# Side-chain replacements in a minibinder directed at a bacterial glutaredoxin family protein

A phenylalanine in a surface loop is the most distinctive residue of the site considered here. It belongs to the target, a bacterial glutaredoxin family protein, and faces a helical minibinder of 89 residues. All structures and binding effects described below are computed, not observed.

Target sequence: MRIRLPRRKPPRPEADPAAGPALTLYRRNGCSLCDQAELVIAPLAARLGFRIERIDIESDDGLLKRYMFEIPVVAYAGRDLLAWPFSEARLEDALHSAIASG

Starting binder: SEELERLLKLASEVNEYLQAAGAEELRKALKKLAEAAPEEIEEIAEEIAELIDELMKRGENSEFYSKLKDIIKKIAKEIFKIFEKDKKQ

This is the structural model for those sequences.
């Protein structure tokens, strides 16, 4: 005869780290163009299995000087791909080219 | 800081203006301004003003470019303040 333990849910912290490769999005809070770019980037990243790593350029003076008039900028594997504006198709092409070169 | 917040607000306004076609030369000049040493700021700001004047000759949007020139002058002032403040450290 099997005895069942008392019903109690144990806490199970599940960390679900990155499911795939990452696109980097240089942006800042309060950037309307960055919000627009997100609408283009998010469906592509989801379709291709990419995470979006968002970097706040205010976090570093070097990033700020480099990107304050360029954001939003998408990068892959440490290299800038495109600055806004861009279509989903153009971003996908740039990404595939970067992967092939890599 | 208050200066950084003003600079970033002005940068956001400029970036909205830069979505117009043909703005790549202006964007490159602004990047030069952002990266400039304090002694270079005035010269680069003048280069930007000249570039905007050329764009105004081409365009139907003189009010647009006039506002842009005003914003650029404010940006140069804020960048200078930030570099001066960093030197005082």
């Amino acid at each position: 005869m099997r005895i069942r333990l008392p019903r109690r849910k144990p806490p199970r912290p599940e960390a679900d780290p990155a499911a795939g490769p990452a696109l980097t999005l240089y942006r800042r809070n309060g950037c309307s163009l960055c919000d627009q770019a997100e609408l283009v980037i998010a469906p592509l990243a989801a379709r291709l299995g990419f995470r979006i790593e968002r970097i706040d350029i205010e976090s570093d003076d070097g990033l700020l000087k480099r990107y304050m008039f360029e954001i939003p900028v998408v990068a892959y594997a440490g290299r800038d791909l495109l600055a806004w504006p861009f279509s989903e198709a153009r971003l996908e092409d740039a990404l595939h080219s970067a992967i092939a070169s890599g | 800081s208050e200066e950084l917040e003003r600079l970033l607000k002005l940068a956001s306004e400029v970036n909205e203006y830069l979505q117009a076609a043909g703005a790549e030369e202006l964007r490159k000049a602004l990047k030069k301004l952002a990266e400039a040493a304090p002694e270079e700021i005035e010269e680069i700001a003048e280069e930007i003003a000249e570039l905007i004047d050329e764009l105004m000759k081409r365009g139907e949007n003189s009010e647009f470019y006039s506002k842009l020139k005003d914003i650029i002058k404010k940006i140069a002032k804020e960048i200078f303040k930030i570099f001066e403040k960093d030197k005082k450290q």

Initially, this residue, target F69, is surrounded by binder A11 and N15 on helix 1, L30 and A34 on helix 2, and I75 on helix 4. Each design makes replacements in the incumbent, the best binder so far.

## Design 1

The binder is altered by L to Y at position 4, A to P at 11, N to V at 15 and L to F at 30. Its predicted grip is thereby loosened. No reliable pose emerges, but proline may distort helix 1 beside target F69, and valine cannot reproduce the hydrogen bond from binder N15 to the target's M68 backbone.

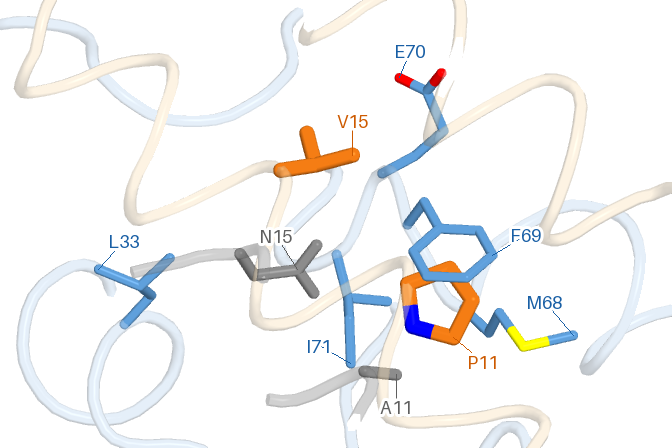
N to V at 15 and A to P at 11, overlaid on the earlier pose by target L33, M68, F69, E70 and I71, with old side chains gray, new ones orange and target residues blue. In every panel, a dashed line is a polar contact in that particular model; the text counts only contacts that most of the models share.

## Design 2

Once L to Q at position 8, Q to S at 19, R to L at 27 and K to T at 31 are introduced, the binder is predicted to bind more loosely. Its placement is uncertain. Glutamine may serve poorly where leucine packed against target R28, E58 and L64, while removing binder R27 sacrifices a hydrogen bond to the target's F69 backbone.

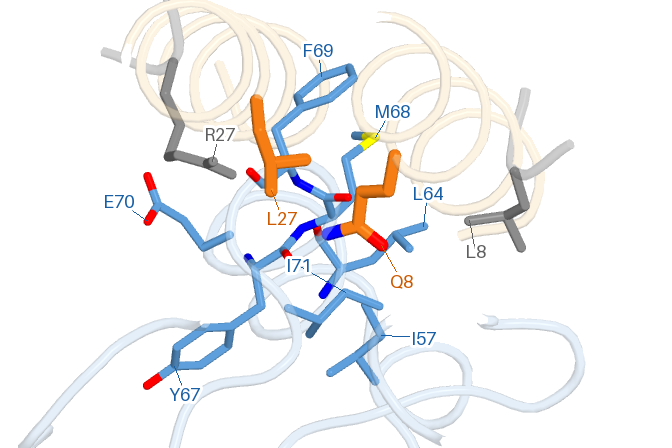
L to Q at 8 and R to L at 27, overlaid on the earlier pose by target L64, M68, F69 and E70.

## Design 3

Engineered into the incumbent, N to F at position 61 and E to V at 78 roughly preserve predicted binding. Neither position steadily touches the target, before or after, and the starting binder is retained.

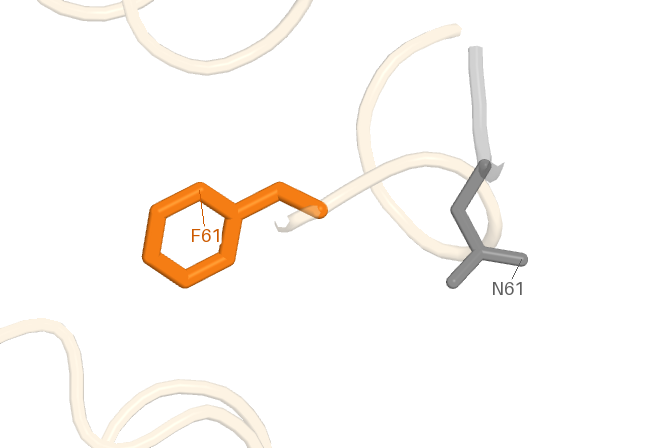
N to F at 61, with the old binder overlaid on the new pose and no target residue nearby.

## Design 4

Combining L to E at position 4, E to L at 16, L to E at 30 and F to Y at 83 yields a binder expected to grip less firmly than the incumbent. Without a dependable pose, the causes are conjectural: a charge replaces the leucine against target F69, and position 16 can no longer hydrogen-bond to target S32.

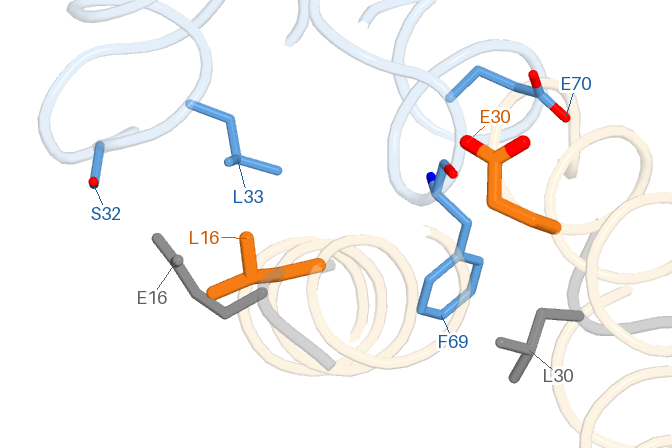
E to L at 16 and L to E at 30, overlaid on the earlier pose by target S32, L33, F69 and E70.

## Design 5

Together, S to D at position 12, Q to N at 19 and G to K at 22 improve predicted binding, and all are carried forward. Aspartate turns a hydrogen bond with target R28 into a salt bridge, a plausible but unisolated source of the gain. Binder N19 still meets target L33, while binder K22 has no stable partner.

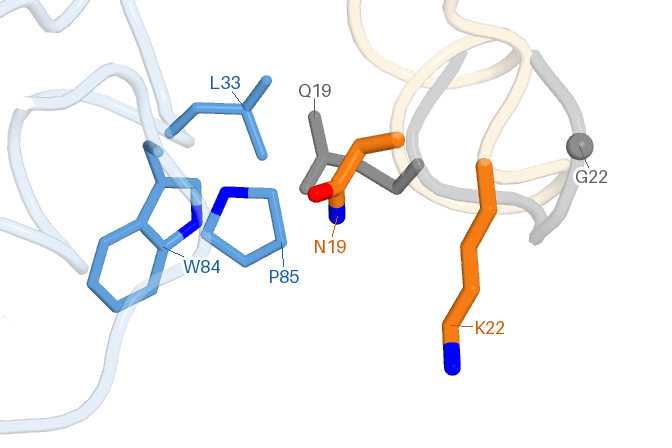
Q to N at 19 and G to K at 22, with target L33, W84 and P85.

## Design 6

The binder receives E to R at position 16, N to Y at 19 and I to V at 75. Its modelled grip is thereby loosened. Tyrosine reaches beyond target L33 to W84 and P85, and valine still meets target F69, but arginine only grazes the L33 that glutamate packed against. Additional contacts need not mean a better design.

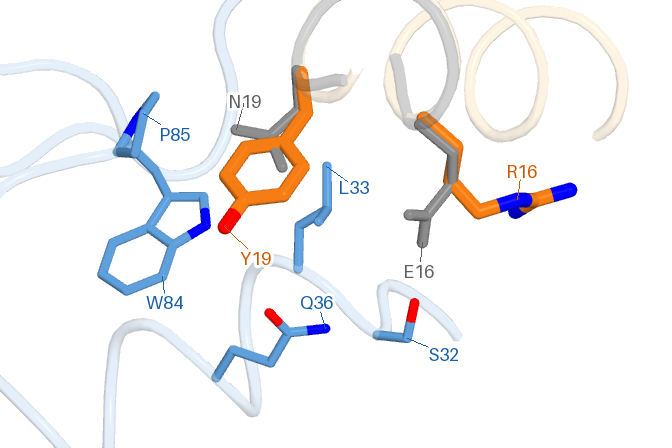
N to Y at 19 and E to R at 16, with target S32, L33, Q36, W84 and P85.

## Design 7

Once L to S at position 8 and E to K at 16 are introduced, the binder is predicted to bind far more loosely, with no trustworthy pose. Serine is probably too small to replace leucine against target R28 and E58, and lysine reverses the charge beside target L33.

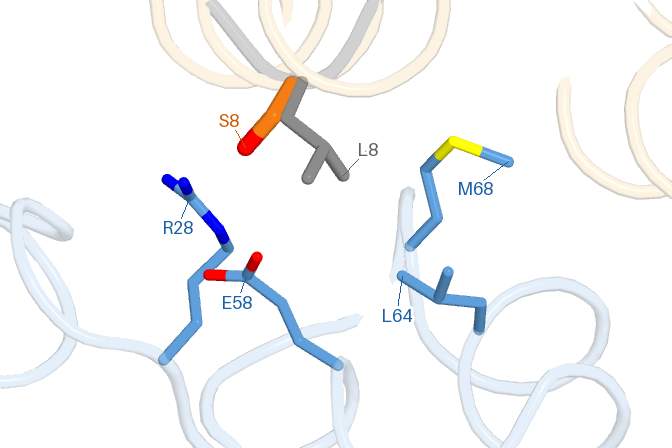
L to S at 8, overlaid on the earlier pose by target R28, E58, L64 and M68.

## Design 8

Built into the incumbent, K to R at position 28 and K to E at 74 tighten predicted binding, and both are kept. Neither binder position has a lasting target contact, so the interface does not explain the gain.

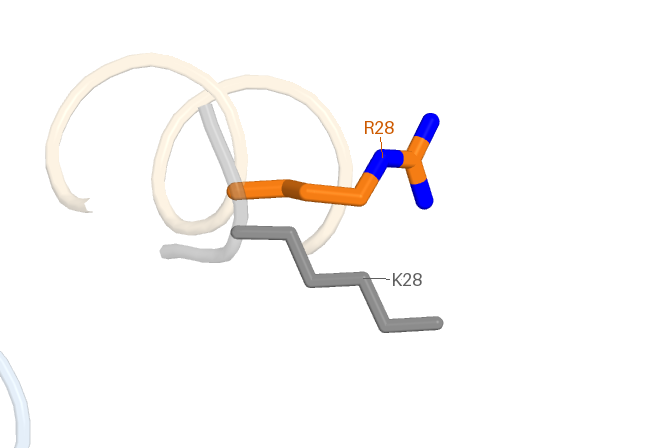
K to R at binder position 28, with no target residue nearby.

## Design 9

Pairing L to V at position 7 with E to W at 16 yields a binder computed to grip far less firmly than the incumbent. The shorter valine scarcely reaches target M68, and tryptophan only brushes target L33; both predecessors packed there. Helix 4 also loses contacts with target M68 and K65, which new contacts on helix 1 apparently fail to offset.

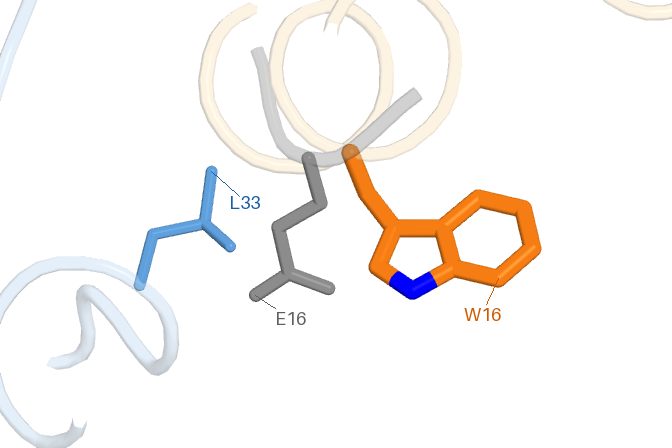
E to W at 16 near target L33, with the old binder overlaid on the new pose.

## Design 10

Together, R to F at position 27, E to Q at 35, I to M at 75 and F to I at 83 greatly weaken predicted binding. The pose is unresolved. Phenylalanine cannot supply arginine's hydrogen bond to the target's F69 backbone, and isoleucine may not span target D61, L64, K65 and M68 as binder F83 does.

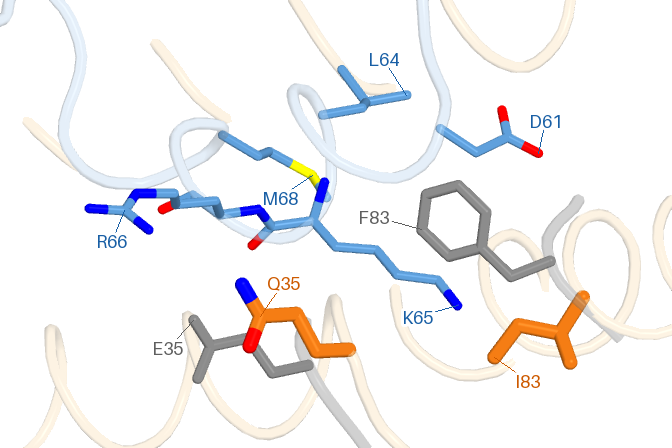
F to I at 83 and E to Q at 35, overlaid on the earlier pose by target D61, L64, K65, R66 and M68.

## Design 11

The binder is altered by L to V at position 4 and E to D at 16. Its predicted grip is thereby greatly loosened. Both replacements conserve chemistry but shorten the side chain, so reach toward target L64 and L33 may suffer, although no reliable pose confirms this.

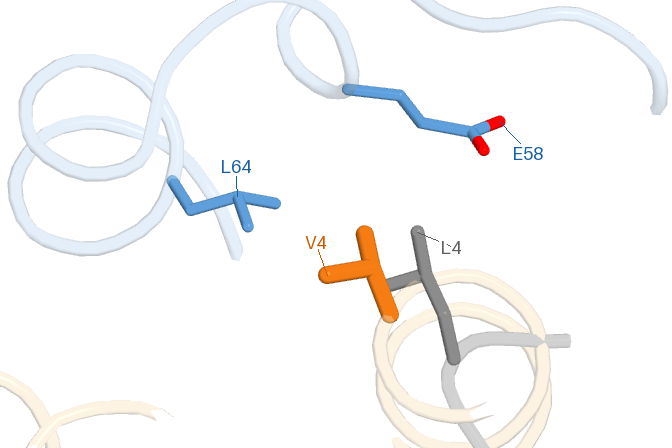
L to V at 4, with target E58 and L64.

## Design 12

Once L to R at position 4, L to V at 26, A to V at 34 and E to M at 35 are introduced, the binder is predicted to bind more tightly and becomes the incumbent. Arginine exchanges packing on target L64 for a salt bridge to target D61 and a hydrogen bond to the E58 backbone. Binder V34 adds target M68 to its contacts with K65 and F69, methionine keeps contact with target K65, and binder V26 stays outside the interface. Charge pairing and fuller packing may both contribute.

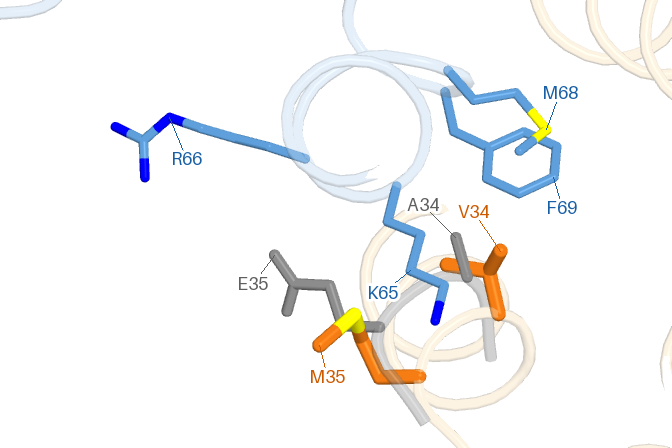
A to V at 34 and E to M at 35, with target K65, R66, M68 and F69.

## Design 13

Engineered into the incumbent, E to R at position 50 and E to K at 84 tighten modelled binding and are retained. Neither position steadily contacts the target, so the effect may be indirect: binder I79 now packs against target F69, and binder F83 regains target K65.

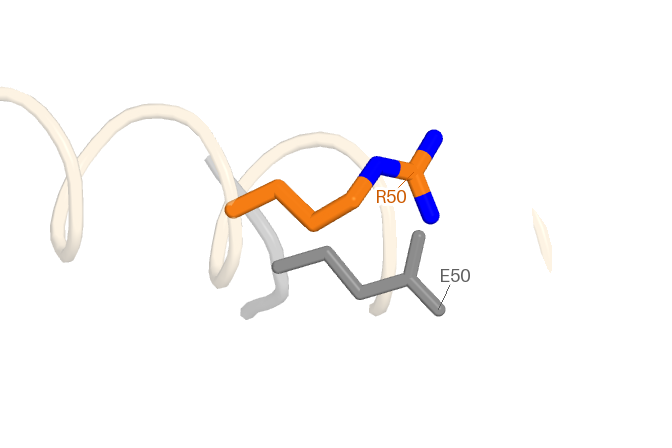
E to R at 50, with no target residue nearby.

## Design 14

Pairing V to A at position 14 with I to L at 75 yields a binder expected to grip more firmly, which succeeds the incumbent. Alanine largely withdraws from target F69, while leucine maintains contact. The ring may fit more comfortably, though the contacts alone do not establish why.

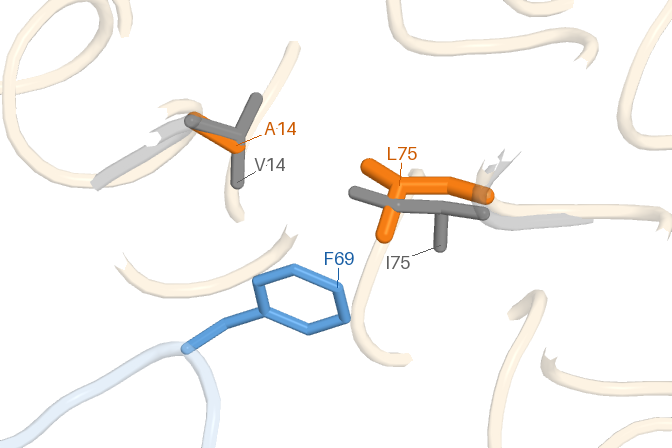
I to L at 75 and V to A at 14, with target F69.

## Design 15

Together, L to R at position 7, N to E at 19 and F to P at 83 greatly weaken predicted binding. Arginine abandons target M68, and proline, a poor helix former, loses the ring's contacts with target L64, K65 and M68. Glutamate adds contact with target L33, apparently too little to compensate.

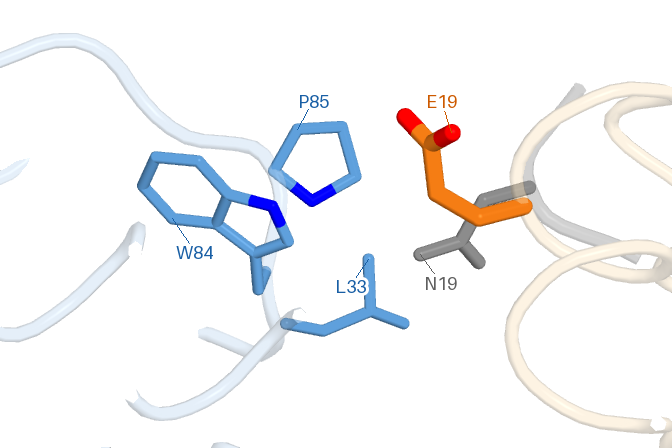
N to E at 19, with target L33, W84 and P85.

## Design 16

The binder receives R to N at position 4, D to E at 12 and L to F at 30. Its computed grip is thereby loosened. Glutamate keeps the bridge to target R28 and adds hydrogen bonds to the target backbone at S32 and L33, while phenylalanine still meets target F69. The lost salt bridge from position 4 to target D61 is one possible cause.

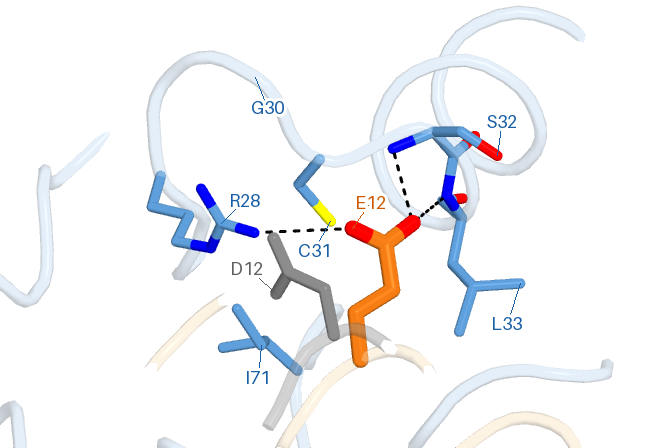
D to E at 12, with target R28, G30, C31, S32, L33 and I71.

## Design 17

Once E to I at position 5, D to Q at 12, E to V at 16 and V to L at 34 are introduced, the binder is predicted to bind far more loosely. Positions 16 and 34 keep their partners, and a like charge near target E58 disappears. Neutral glutamine, however, replaces the salt bridge with hydrogen bonds to target R28 and the G30 backbone, which may outweigh that relief.

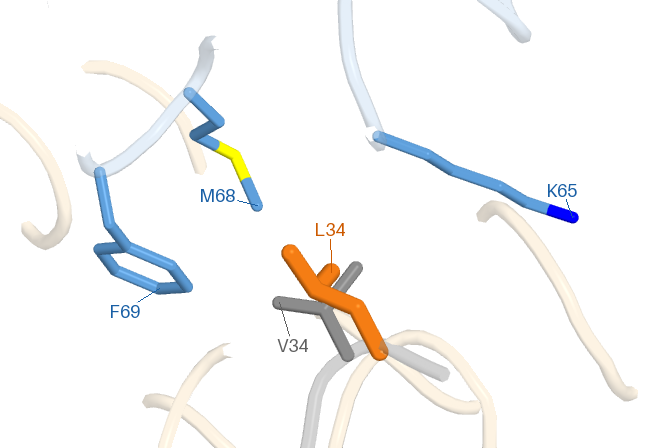
V to L at 34, with target K65, M68 and F69.

## What the target asks of a binder

Design 14 is the best overall, with a confidently modelled interface and far better predicted binding than the start. It accumulates the replacements of designs 5, 8, 12, 13 and 14.

Final binder: SEERERLLKLADEANEYLNAAKAEEVRRALKKLVMAAPEEIEEIAEEIARLIDELMKRGENSEFYSKLKDIIKELAKEIFKIFKKDKKQ

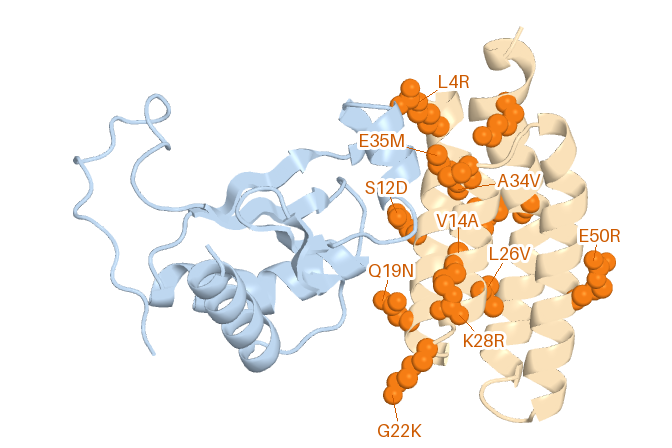
The final complex, with the target pale blue, the binder pale orange and side chains differing from the start as orange spheres.

The predictions favor nonpolar side chains around target F69, supplied by binder A11, L30, V34, L75 and I79. Binder L7, L8 and F83 extend this packing across target L64 and M68, while binder N15 and R27 hydrogen-bond to the backbone of the target loop. Complementary charges border this core: binder R4 with target D61, binder D12 with target R28, and binder K31 with target E70.

The predictions disfavor shorter or polar residues at binder positions 7 and 8, proline in the contacting helices, and loss of binder R27 or F83. Every design replacing binder E16, beside target L33, also fares worse. Because all replacements come in combination, these preferences remain inferences about individual positions.